The target was a hypervirulence associated TUDOR domain-containing protein from Bdellovibrionales, or possibly one domain of it.

Target sequence: MAHFRKNSKVEWSWAGSTVHGVVVDVFKESVTKTIKGKKITRHGSDEKPAYLVESDKGNQALKLETELRKSSVKAESKNGPKMFR

The starting design was a helical minibinder of 93 residues: SEEEEEEEEEEEDQAIAELYQDLMDLDDVYEAKVAALRRLARRVQRKSPRLMRLIMRLYRILKRIYYRTKRLILRRIRRIERRKAARRAAASQ

Predicted starting complex, target first:
């Protein structure tokens, strides 16, 4: 199983599509983060670390190693979504 | 028991947080698909009114799916929030 490091380019699947991003932090222990005012906990370990990831759009999520894949696509910074106007 | 209630509330909070992550993933996916349609529309532009109408139809379908999915995720969040509120009210009696 590959371990990702801070700044690794990663991707994950959602609803049959792929989201691209980067690893912001790595946790080899239980970690709790606040997302939209609610606490989310992932139980990282040396064998299965938990990762704080950030999508190209700037959204952060807490993922387990099994949810991530290495990405060859360079992460790009983006403005917020303007097409919803 | 107190431990069972704490574990249940933690599971509910975890589920809500995961649903918010789903909302953010939904936005990322939707934005990427809309951008792809806009690029296609620019290539077609004035060359084919028929193809432009098809592209606009596809955009409307994509938007309908987006808002339907968003409503489903939000409904699940509200359902969990209502369950939490009911349990807290019962516990305060």
């Amino acid at each position: 199983m590959a371990h990702f490091r801070k700044n690794s380019k990663v991707e994950w699947s959602w609803a049959g599509s792929t989201v691209h991003g980067v690893v912001v932090d790595v946790f080899k222990e239980s970690v709790t983060k606040t997302i939209k005012g609610k606490k989310i906990t992932r139980h990282g370990s040396d064998e299965k670390p938990a990762y704080l990831v950030e999508s190209d759009k700037g959204n952060q999520a807490l993922k387990l190693e099994t949810e991530l894949r290495k990405s060859s696509v360079k992460a790009e910074s983006k403005n917020g979504p303007k097409m919803f106007r | 028991s107190e431990e069972e209630e704490e574990e249940e509330e933690e599971e509910e909070d975890q589920a809500i947080a995961e649903l918010y992550q789903d909302l953010m993933d939904l936005d990322d996916v939707y934005e990427a698909k809309v951008a792809a349609l806009r690029r296609l529309a620019r290539r077609v532009q004035r060359k084919s009114p028929r193809l432009m109408r098809l592209i606009m139809r596809l955009y409307r379908i994509l938007k309908r799916i987006y808002y339907r999915t968003k409503r489903l995720i939000l409904r699940r969040i509200r359902r969990i929030e209502r369950r939490k509120a009911a349990r807290r009210a019962a516990a305060s009696q």

The site lay mainly on the target's strands, where Trp12, Trp14, Val19, Ile35, Ile40 and Ala61 offered nonpolar surface among polar residues such as Ser17, Lys38, Arg42, Ser55 and Asn59. Loops contributed Lys36 and Lys57. The binder met this surface chiefly with its first helix. All structures and binding outcomes described here were predicted by a model rather than measured.

## Step 1: Asp25Ser + Leu26Asn

Binder Asp25 hydrogen-bonded to target Trp12 and formed a salt bridge with Lys63, and both it and Leu26 lay against target Trp14. Asp25Ser + Leu26Asn left the design a stronger predicted binder, making it the current lead. Both new residues still touched Trp14, while binder Asp28 shifted its packing from target Lys57 to Asn59. The loss of Asp25's polar links was evidently affordable, but neither mutation could be credited alone.

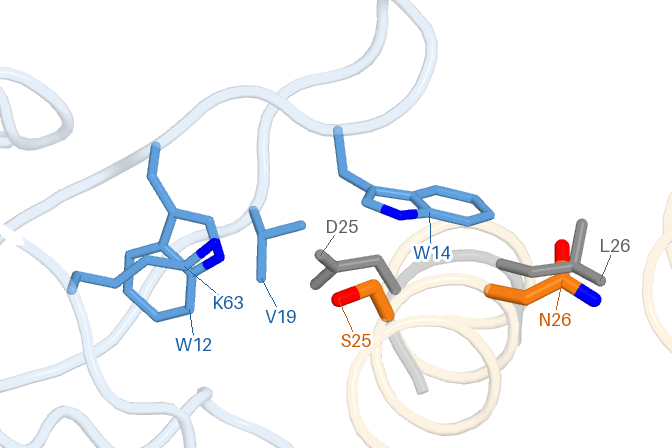
Asp25Ser + Leu26Asn beside target Trp12, Trp14 and Lys63, with old side chains gray, new ones orange and target residues blue. Dashes in these pictures mark polar contacts in a single prediction; the text follows the consensus of the predictions, so the two can differ.

## Step 2: Asp28Met

Binder Asp28 rested against target Val19 and Asn59 and hydrogen-bonded to Ser55 and Asn59. Predicted binding with Asp28Met worsened sharply, and the lead was kept. The model could not place the variant reliably. Methionine cannot reproduce a carboxylate's hydrogen bonds, so a polar anchor was probably lost.

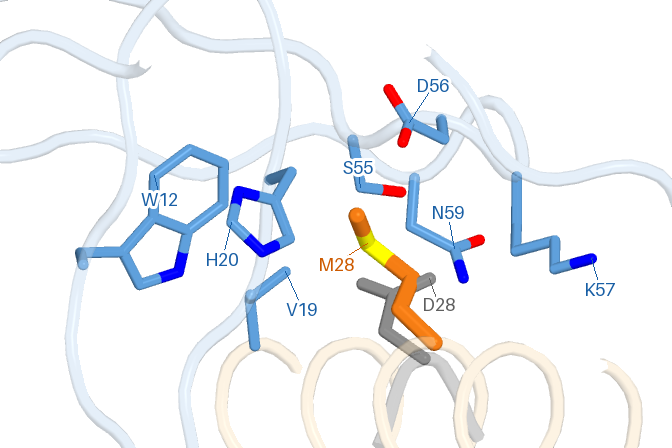
Asp28Met overlaid on the earlier pose, near target Val19, Ser55 and Asn59.

## Step 3: Asn26Tyr + Leu37Ala

Binder Asn26 touched target Trp14, while Leu37 had no lasting contact with the target. When Asn26Tyr + Leu37Ala was tried, binding dropped steeply, per the model, and the pair was discarded. No dependable pose emerged. Tyrosine may have crowded Trp14, or alanine may have weakened the binder's own packing.

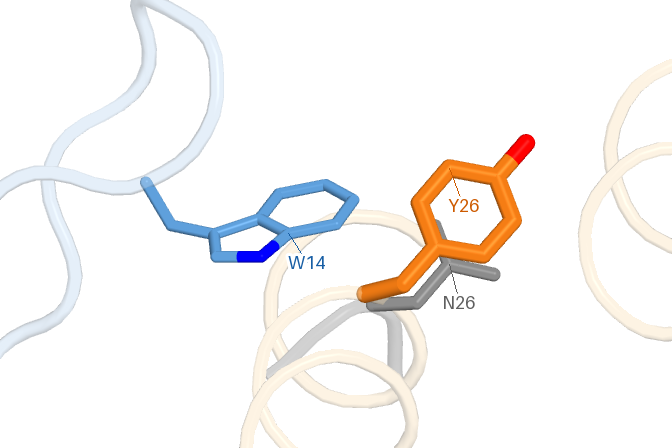
Asn26Tyr beside target Trp14.

## Step 4: Lys33Arg

Binder Lys33 hydrogen-bonded to target Ser17. The Lys33Arg variant showed reduced binding in the prediction and was set aside. Arginine kept both the positive charge and the hydrogen bond, so the contacts did not explain the decline.

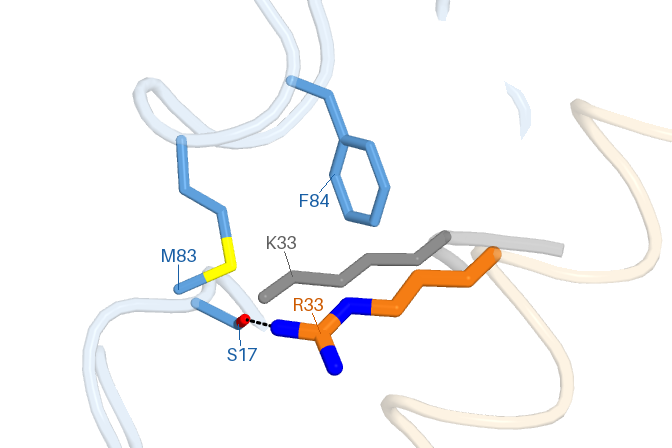
Lys33Arg with target Ser17, Met83 and Phe84.

## Step 5: Leu37Ile

Binder Leu37, which had no steady partner on the target, was next changed on its own. Modelled binding under Leu37Ile was about the same, and the lead retained leucine. Isoleucine made no lasting contact either, as might be expected for a conservative swap outside the contact surface.

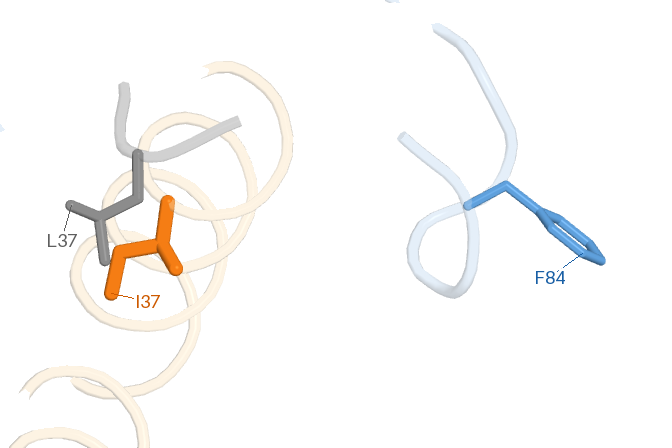
Leu37Ile with target Phe84.

## Step 6: Gln21Met + Leu40Met

Binder Gln21 lay against target Ile35 and Ala61 and hydrogen-bonded to the backbone of Leu62. Binder Leu40 had no regular target contact. Gln21Met + Leu40Met produced a stronger predicted binder, which became the current lead.

Met21 gave up the hydrogen bond but reached target Ile40 as well as Ile35 and Ala61, and binder Tyr20 gained contact with Ile35. A flexible nonpolar chain plausibly suited this hydrophobic patch. Met40 stayed off the target, although an indirect contribution remained possible.

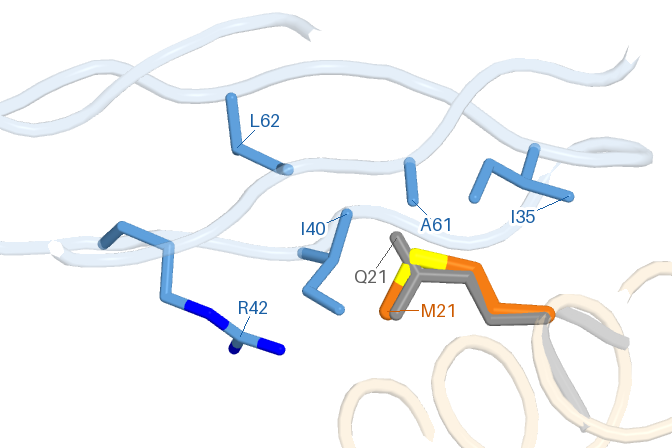
Gln21Met among target Ile35, Ile40, Ala61 and Leu62.

## Step 7: Asp28Glu + Lys84Gln

Binder Asp28 hydrogen-bonded to target Ser55 and Asn59, while Lys84, on the second helix, sat near the like charge of target Lys38. Computed binding with Asp28Glu + Lys84Gln worsened greatly, and neither mutation was kept.

Glu28 preserved both hydrogen bonds but packed against target Lys57 instead of Val19 and Asn59, and Gln84 made no steady contact. Binder Met24 lost its backbone hydrogen bond to target Asn59, Glu31 its packing with Lys57, and Glu81 its salt bridge to Lys38. Glutamate's extra length may have disturbed the fit, though its effect was not isolated.

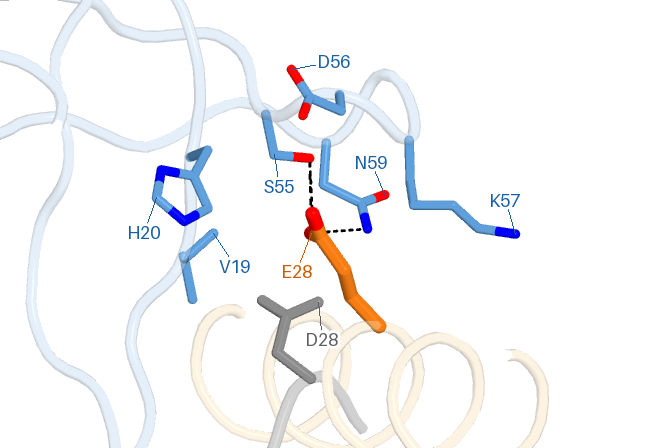
Asp28Glu with target Val19, Ser55, Lys57 and Asn59.

## Step 8: Asp28Met

In the current lead, Asp28 still engaged target Val19, Ser55 and Asn59. Asp28Met was tried in this newer background; binding fell heavily, per the model, and aspartate stayed. Again there was no reliable pose, supporting the inference that this spot needed a short hydrogen-bond acceptor.

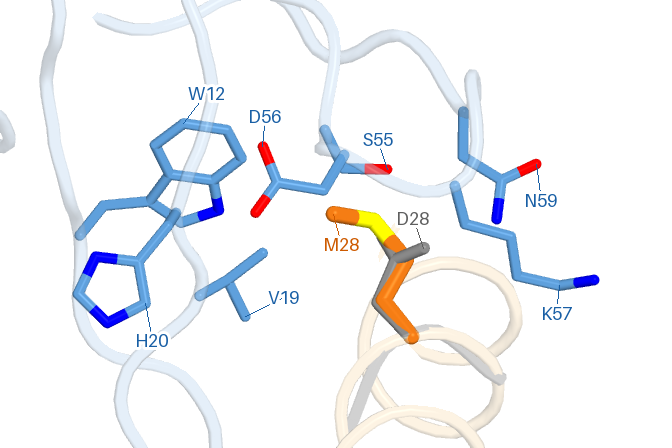
Asp28Met superimposed on the earlier pose, with target Val19, Ser55 and Asn59.

## Step 9: Met21Tyr + Asn26Leu

Binder Met21 contacted target Ile35, Ile40 and Ala61, and Asn26 touched target Trp14. The Met21Tyr + Asn26Leu variant showed reduced predicted binding and was dropped. Tyr21 kept methionine's partners and added target Gln60, while the restored Leu26 still met Trp14. The contacts alone did not explain the result, though a rigid ring may have fitted less comfortably, or position 26 may have preferred asparagine.

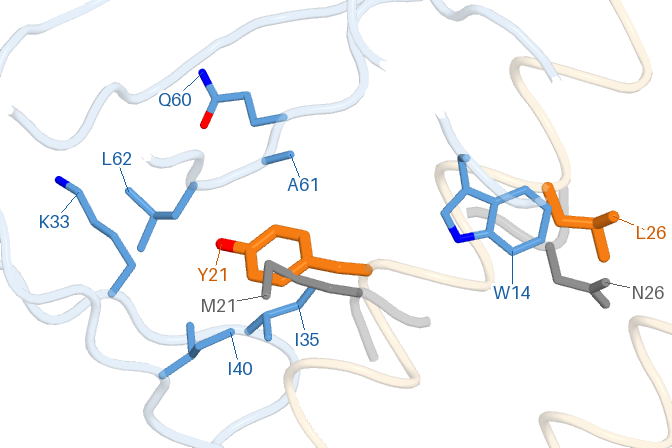
Met21Tyr + Asn26Leu with target Trp14, Ile35, Ile40, Gln60 and Ala61.

## Step 10: Tyr20Phe + Met24Tyr

Binder Tyr20 leaned on target Ile35 and Lys36, while Met24 met target Asn59 through packing and a backbone hydrogen bond. Predicted binding under Tyr20Phe + Met24Tyr was severely impaired, so the lead stood. The model found no convincing arrangement. The missing hydroxyl at position 20, the bulky ring at 24, or both could have been responsible.

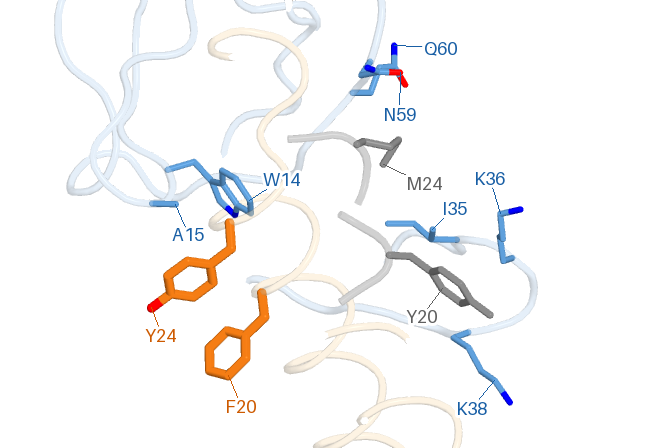
Tyr20Phe + Met24Tyr overlaid on the earlier pose, near target Ile35, Lys36 and Asn59.

## Step 11: Leu62Gln

Binder Leu62, on the second helix, had no consistent contact with the target. Leu62Gln left the design a weaker predicted binder and was rejected. Glutamine also stayed off the target, yet binder Tyr20 lost its contact with target Ile35, Met24 its backbone bond to Asn59, and Glu81 its salt bridge to Lys38. A polar residue here may have unsettled the helix packing that supported the interface.

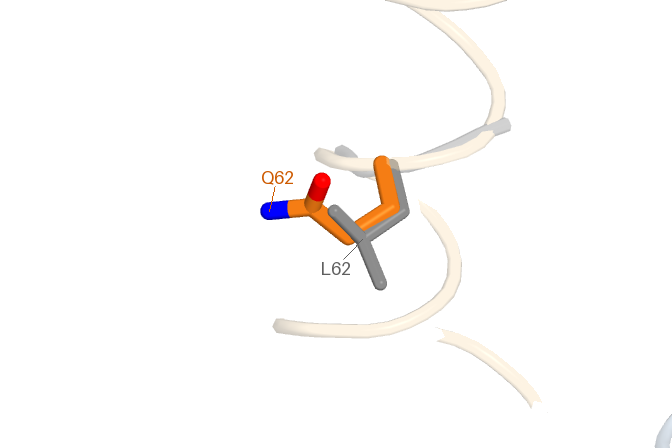
Leu62Gln with the old binder laid onto the new pose and no target residue near enough to draw.

## Step 12: Ala17Phe + Asp27Arg

Binder Ala17 nestled against target Lys38 and Ile40, whereas Asp27 only grazed target Asn59. Modelled binding with Ala17Phe + Asp27Arg worsened drastically, and the lead was unchanged. No trustworthy pose remained. Phenylalanine may have been too large for alanine's space, and arginine may have been unwelcome near the target's lysines.

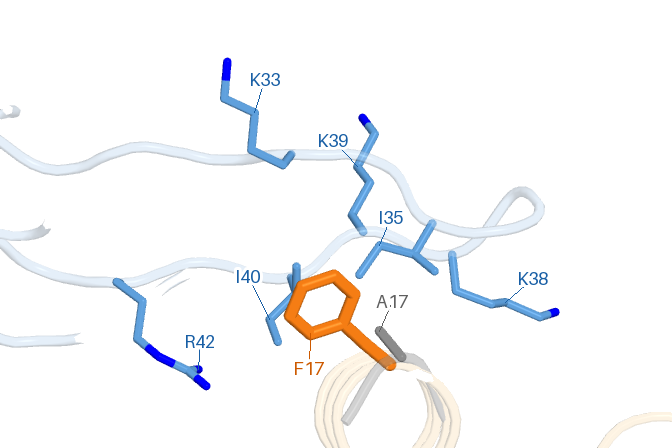
Ala17Phe placed on the earlier pose, near target Lys38 and Ile40.

## Step 13: Tyr20Val

Binder Tyr20 rested on target Ile35 and Lys36. When Tyr20Val was tried, binding dropped far below the lead's, per the model, and tyrosine was retained. The variant could not be positioned with confidence. A short, branched side chain probably could not cover the surface that the ring had reached.

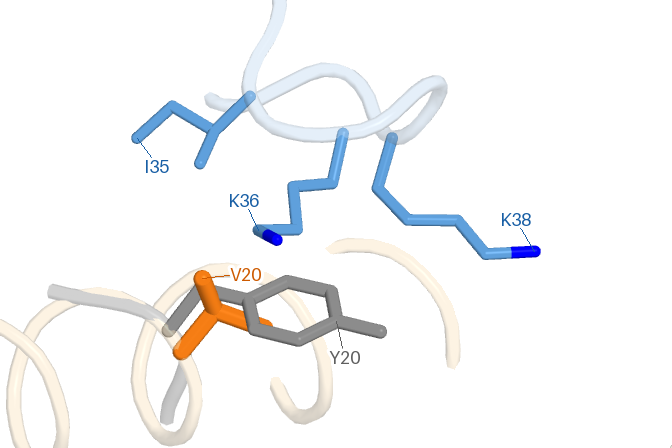
Tyr20Val overlaid on the earlier pose, with target Ile35, Lys36 and Lys38.

## Step 14: Tyr20Trp

The same Tyr20, packed against target Ile35 and Lys36, was next enlarged to tryptophan. The Tyr20Trp variant showed reduced computed binding and was not adopted. Trp20 kept Lys36 but lost Ile35, and the salt bridge from binder Glu81 to target Lys38 disappeared. This milder loss than with valine suggested that an aromatic ring helped, but that its shape also mattered.

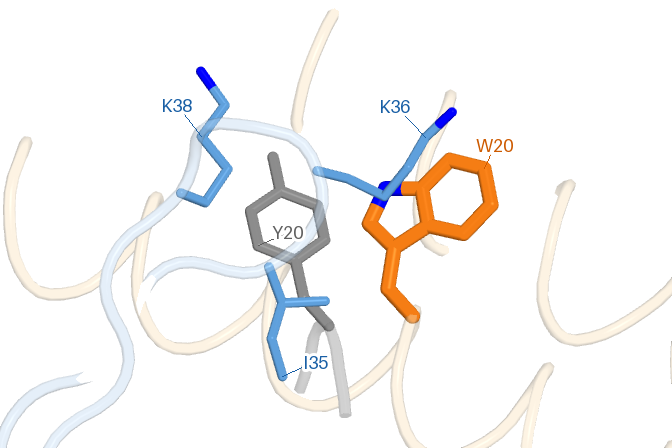
Tyr20Trp with target Ile35, Lys36 and Lys38.

## Step 15: Glu18Gln + Ile73Trp

Binder Glu18 touched target Ile40 and formed a salt bridge with Arg42, while Ile73 just brushed target Trp14. Predicted binding under Glu18Gln + Ile73Trp was impaired, and the pair was left behind. Gln18 hydrogen-bonded to Arg42, Trp73 found no steady partner, and binder Met24 lost its backbone bond to target Asn59. Giving up the charge pair may have cost something, as may the added bulk on the second helix.

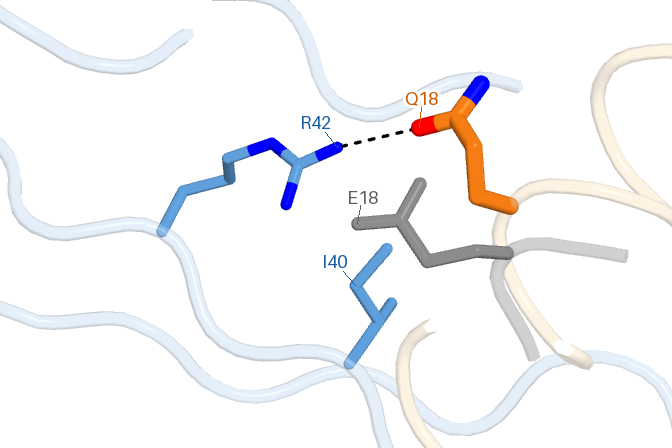
Glu18Gln with target Ile40 and Arg42.

## Step 16: Met24Val

Binder Met24 packed against target Asn59 and made a backbone hydrogen bond to it. Met24Val left the design a stronger predicted binder, and it became the current lead.

Val24 touched both Lys36 and Asn59 on the target, and the pose shifted. Binder Glu10 and Gln14 gained hydrogen bonds to target His43 and Arg42 respectively, and Tyr20 reached target Lys38. In exchange, binder Asp13 lost its packing and salt bridge with Lys38, and Gln14 its contact with target Ile40. The compact side chain probably let the helix settle differently.

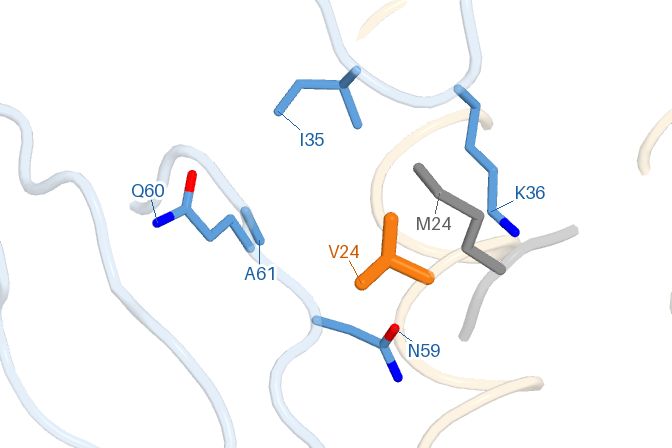
Met24Val with target Ile35, Lys36 and Asn59.

## Step 17: Asn26Gln + Ala41Leu

Binder Asn26 lay against target Trp14, and Ala41 had no persistent target contact. Computed binding with Asn26Gln + Ala41Leu worsened sharply, and the lead was kept. The model gave no reliable pose. Both mutations added bulk, which might have interfered either beside Trp14 or within the binder.

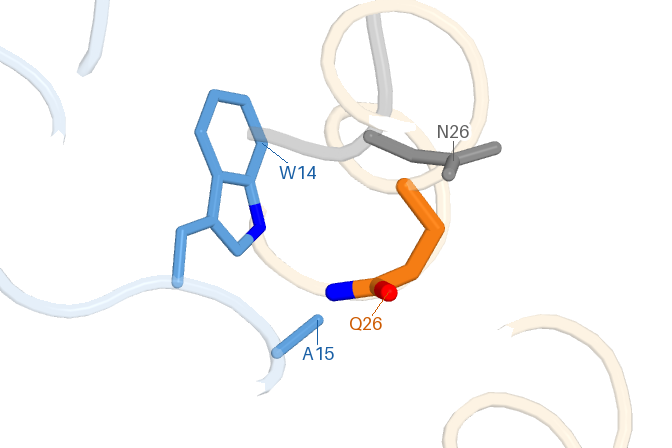
Asn26Gln with target Trp14 and Ala15.

## Step 18: Ala17Leu + Val24Leu

Binder Ala17 touched target Ile40, and Val24 contacted target Lys36 and Asn59. Ala17Leu + Val24Leu was tried; binding fell steeply, per the model, and neither mutation was carried forward. No convincing complex emerged. Larger side chains may have held the helix away from the target, although the two effects could not be separated.

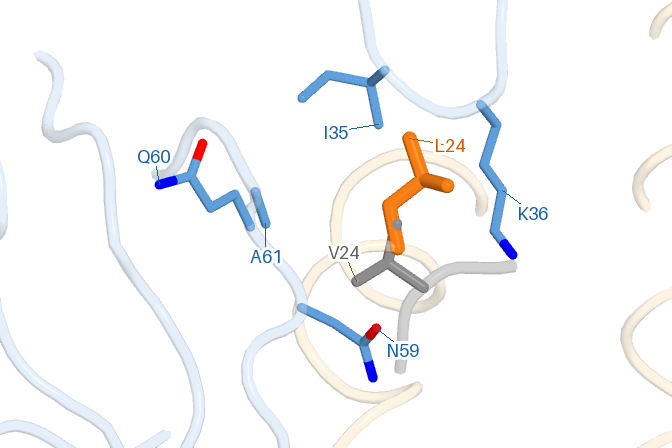
Val24Leu superimposed on the earlier pose, near target Lys36 and Asn59.

## The final design and what the target wanted

The best design was the lead from step 16, carrying Gln21Met + Met24Val + Asp25Ser + Leu26Asn + Leu40Met. It was predicted to bind far better than the start, with a confidently modelled interface.

Final sequence: SEEEEEEEEEEEDQAIAELYMDLVSNDDVYEAKVAALRRMARRVQRKSPRLMRLIMRLYRILKRIYYRTKRLILRRIRRIERRKAARRAAASQ

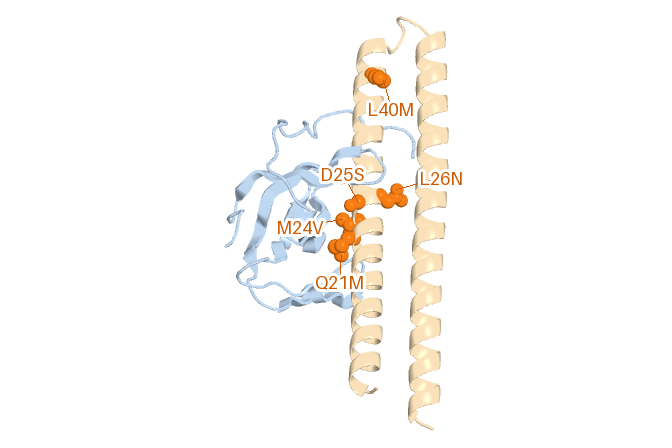
The whole final complex, with the target pale blue, the binder pale orange and side chains that differ from the start as orange spheres.

The predictions favored an interface carried by the binder's first helix. Tyr20, finally resting on target Lys36, Lys38 and Ile40, was preferred to valine and tryptophan. Flexible, nonpolar Met21 covered target Ile35, Ile40, Ala61 and Leu62, and compact Val24 was preferred to methionine beside Lys36 and Asn59. Asp28 supplied a short acceptor for target Ser55 and Asn59. Small, polar Ser25 and Asn26 were favored as a pair against target Trp14, with Ser25 also hydrogen-bonding to Trp12 in the final pose.

The predictions also favored keeping binder Ala17 small against target Ile40, and retaining Lys33 and the nonpolar Leu62 in the binder. They argued against lengthening position 28 or enlarging positions 17, 24 and 26, although the evidence against bulk at those last three came mostly from paired mutations.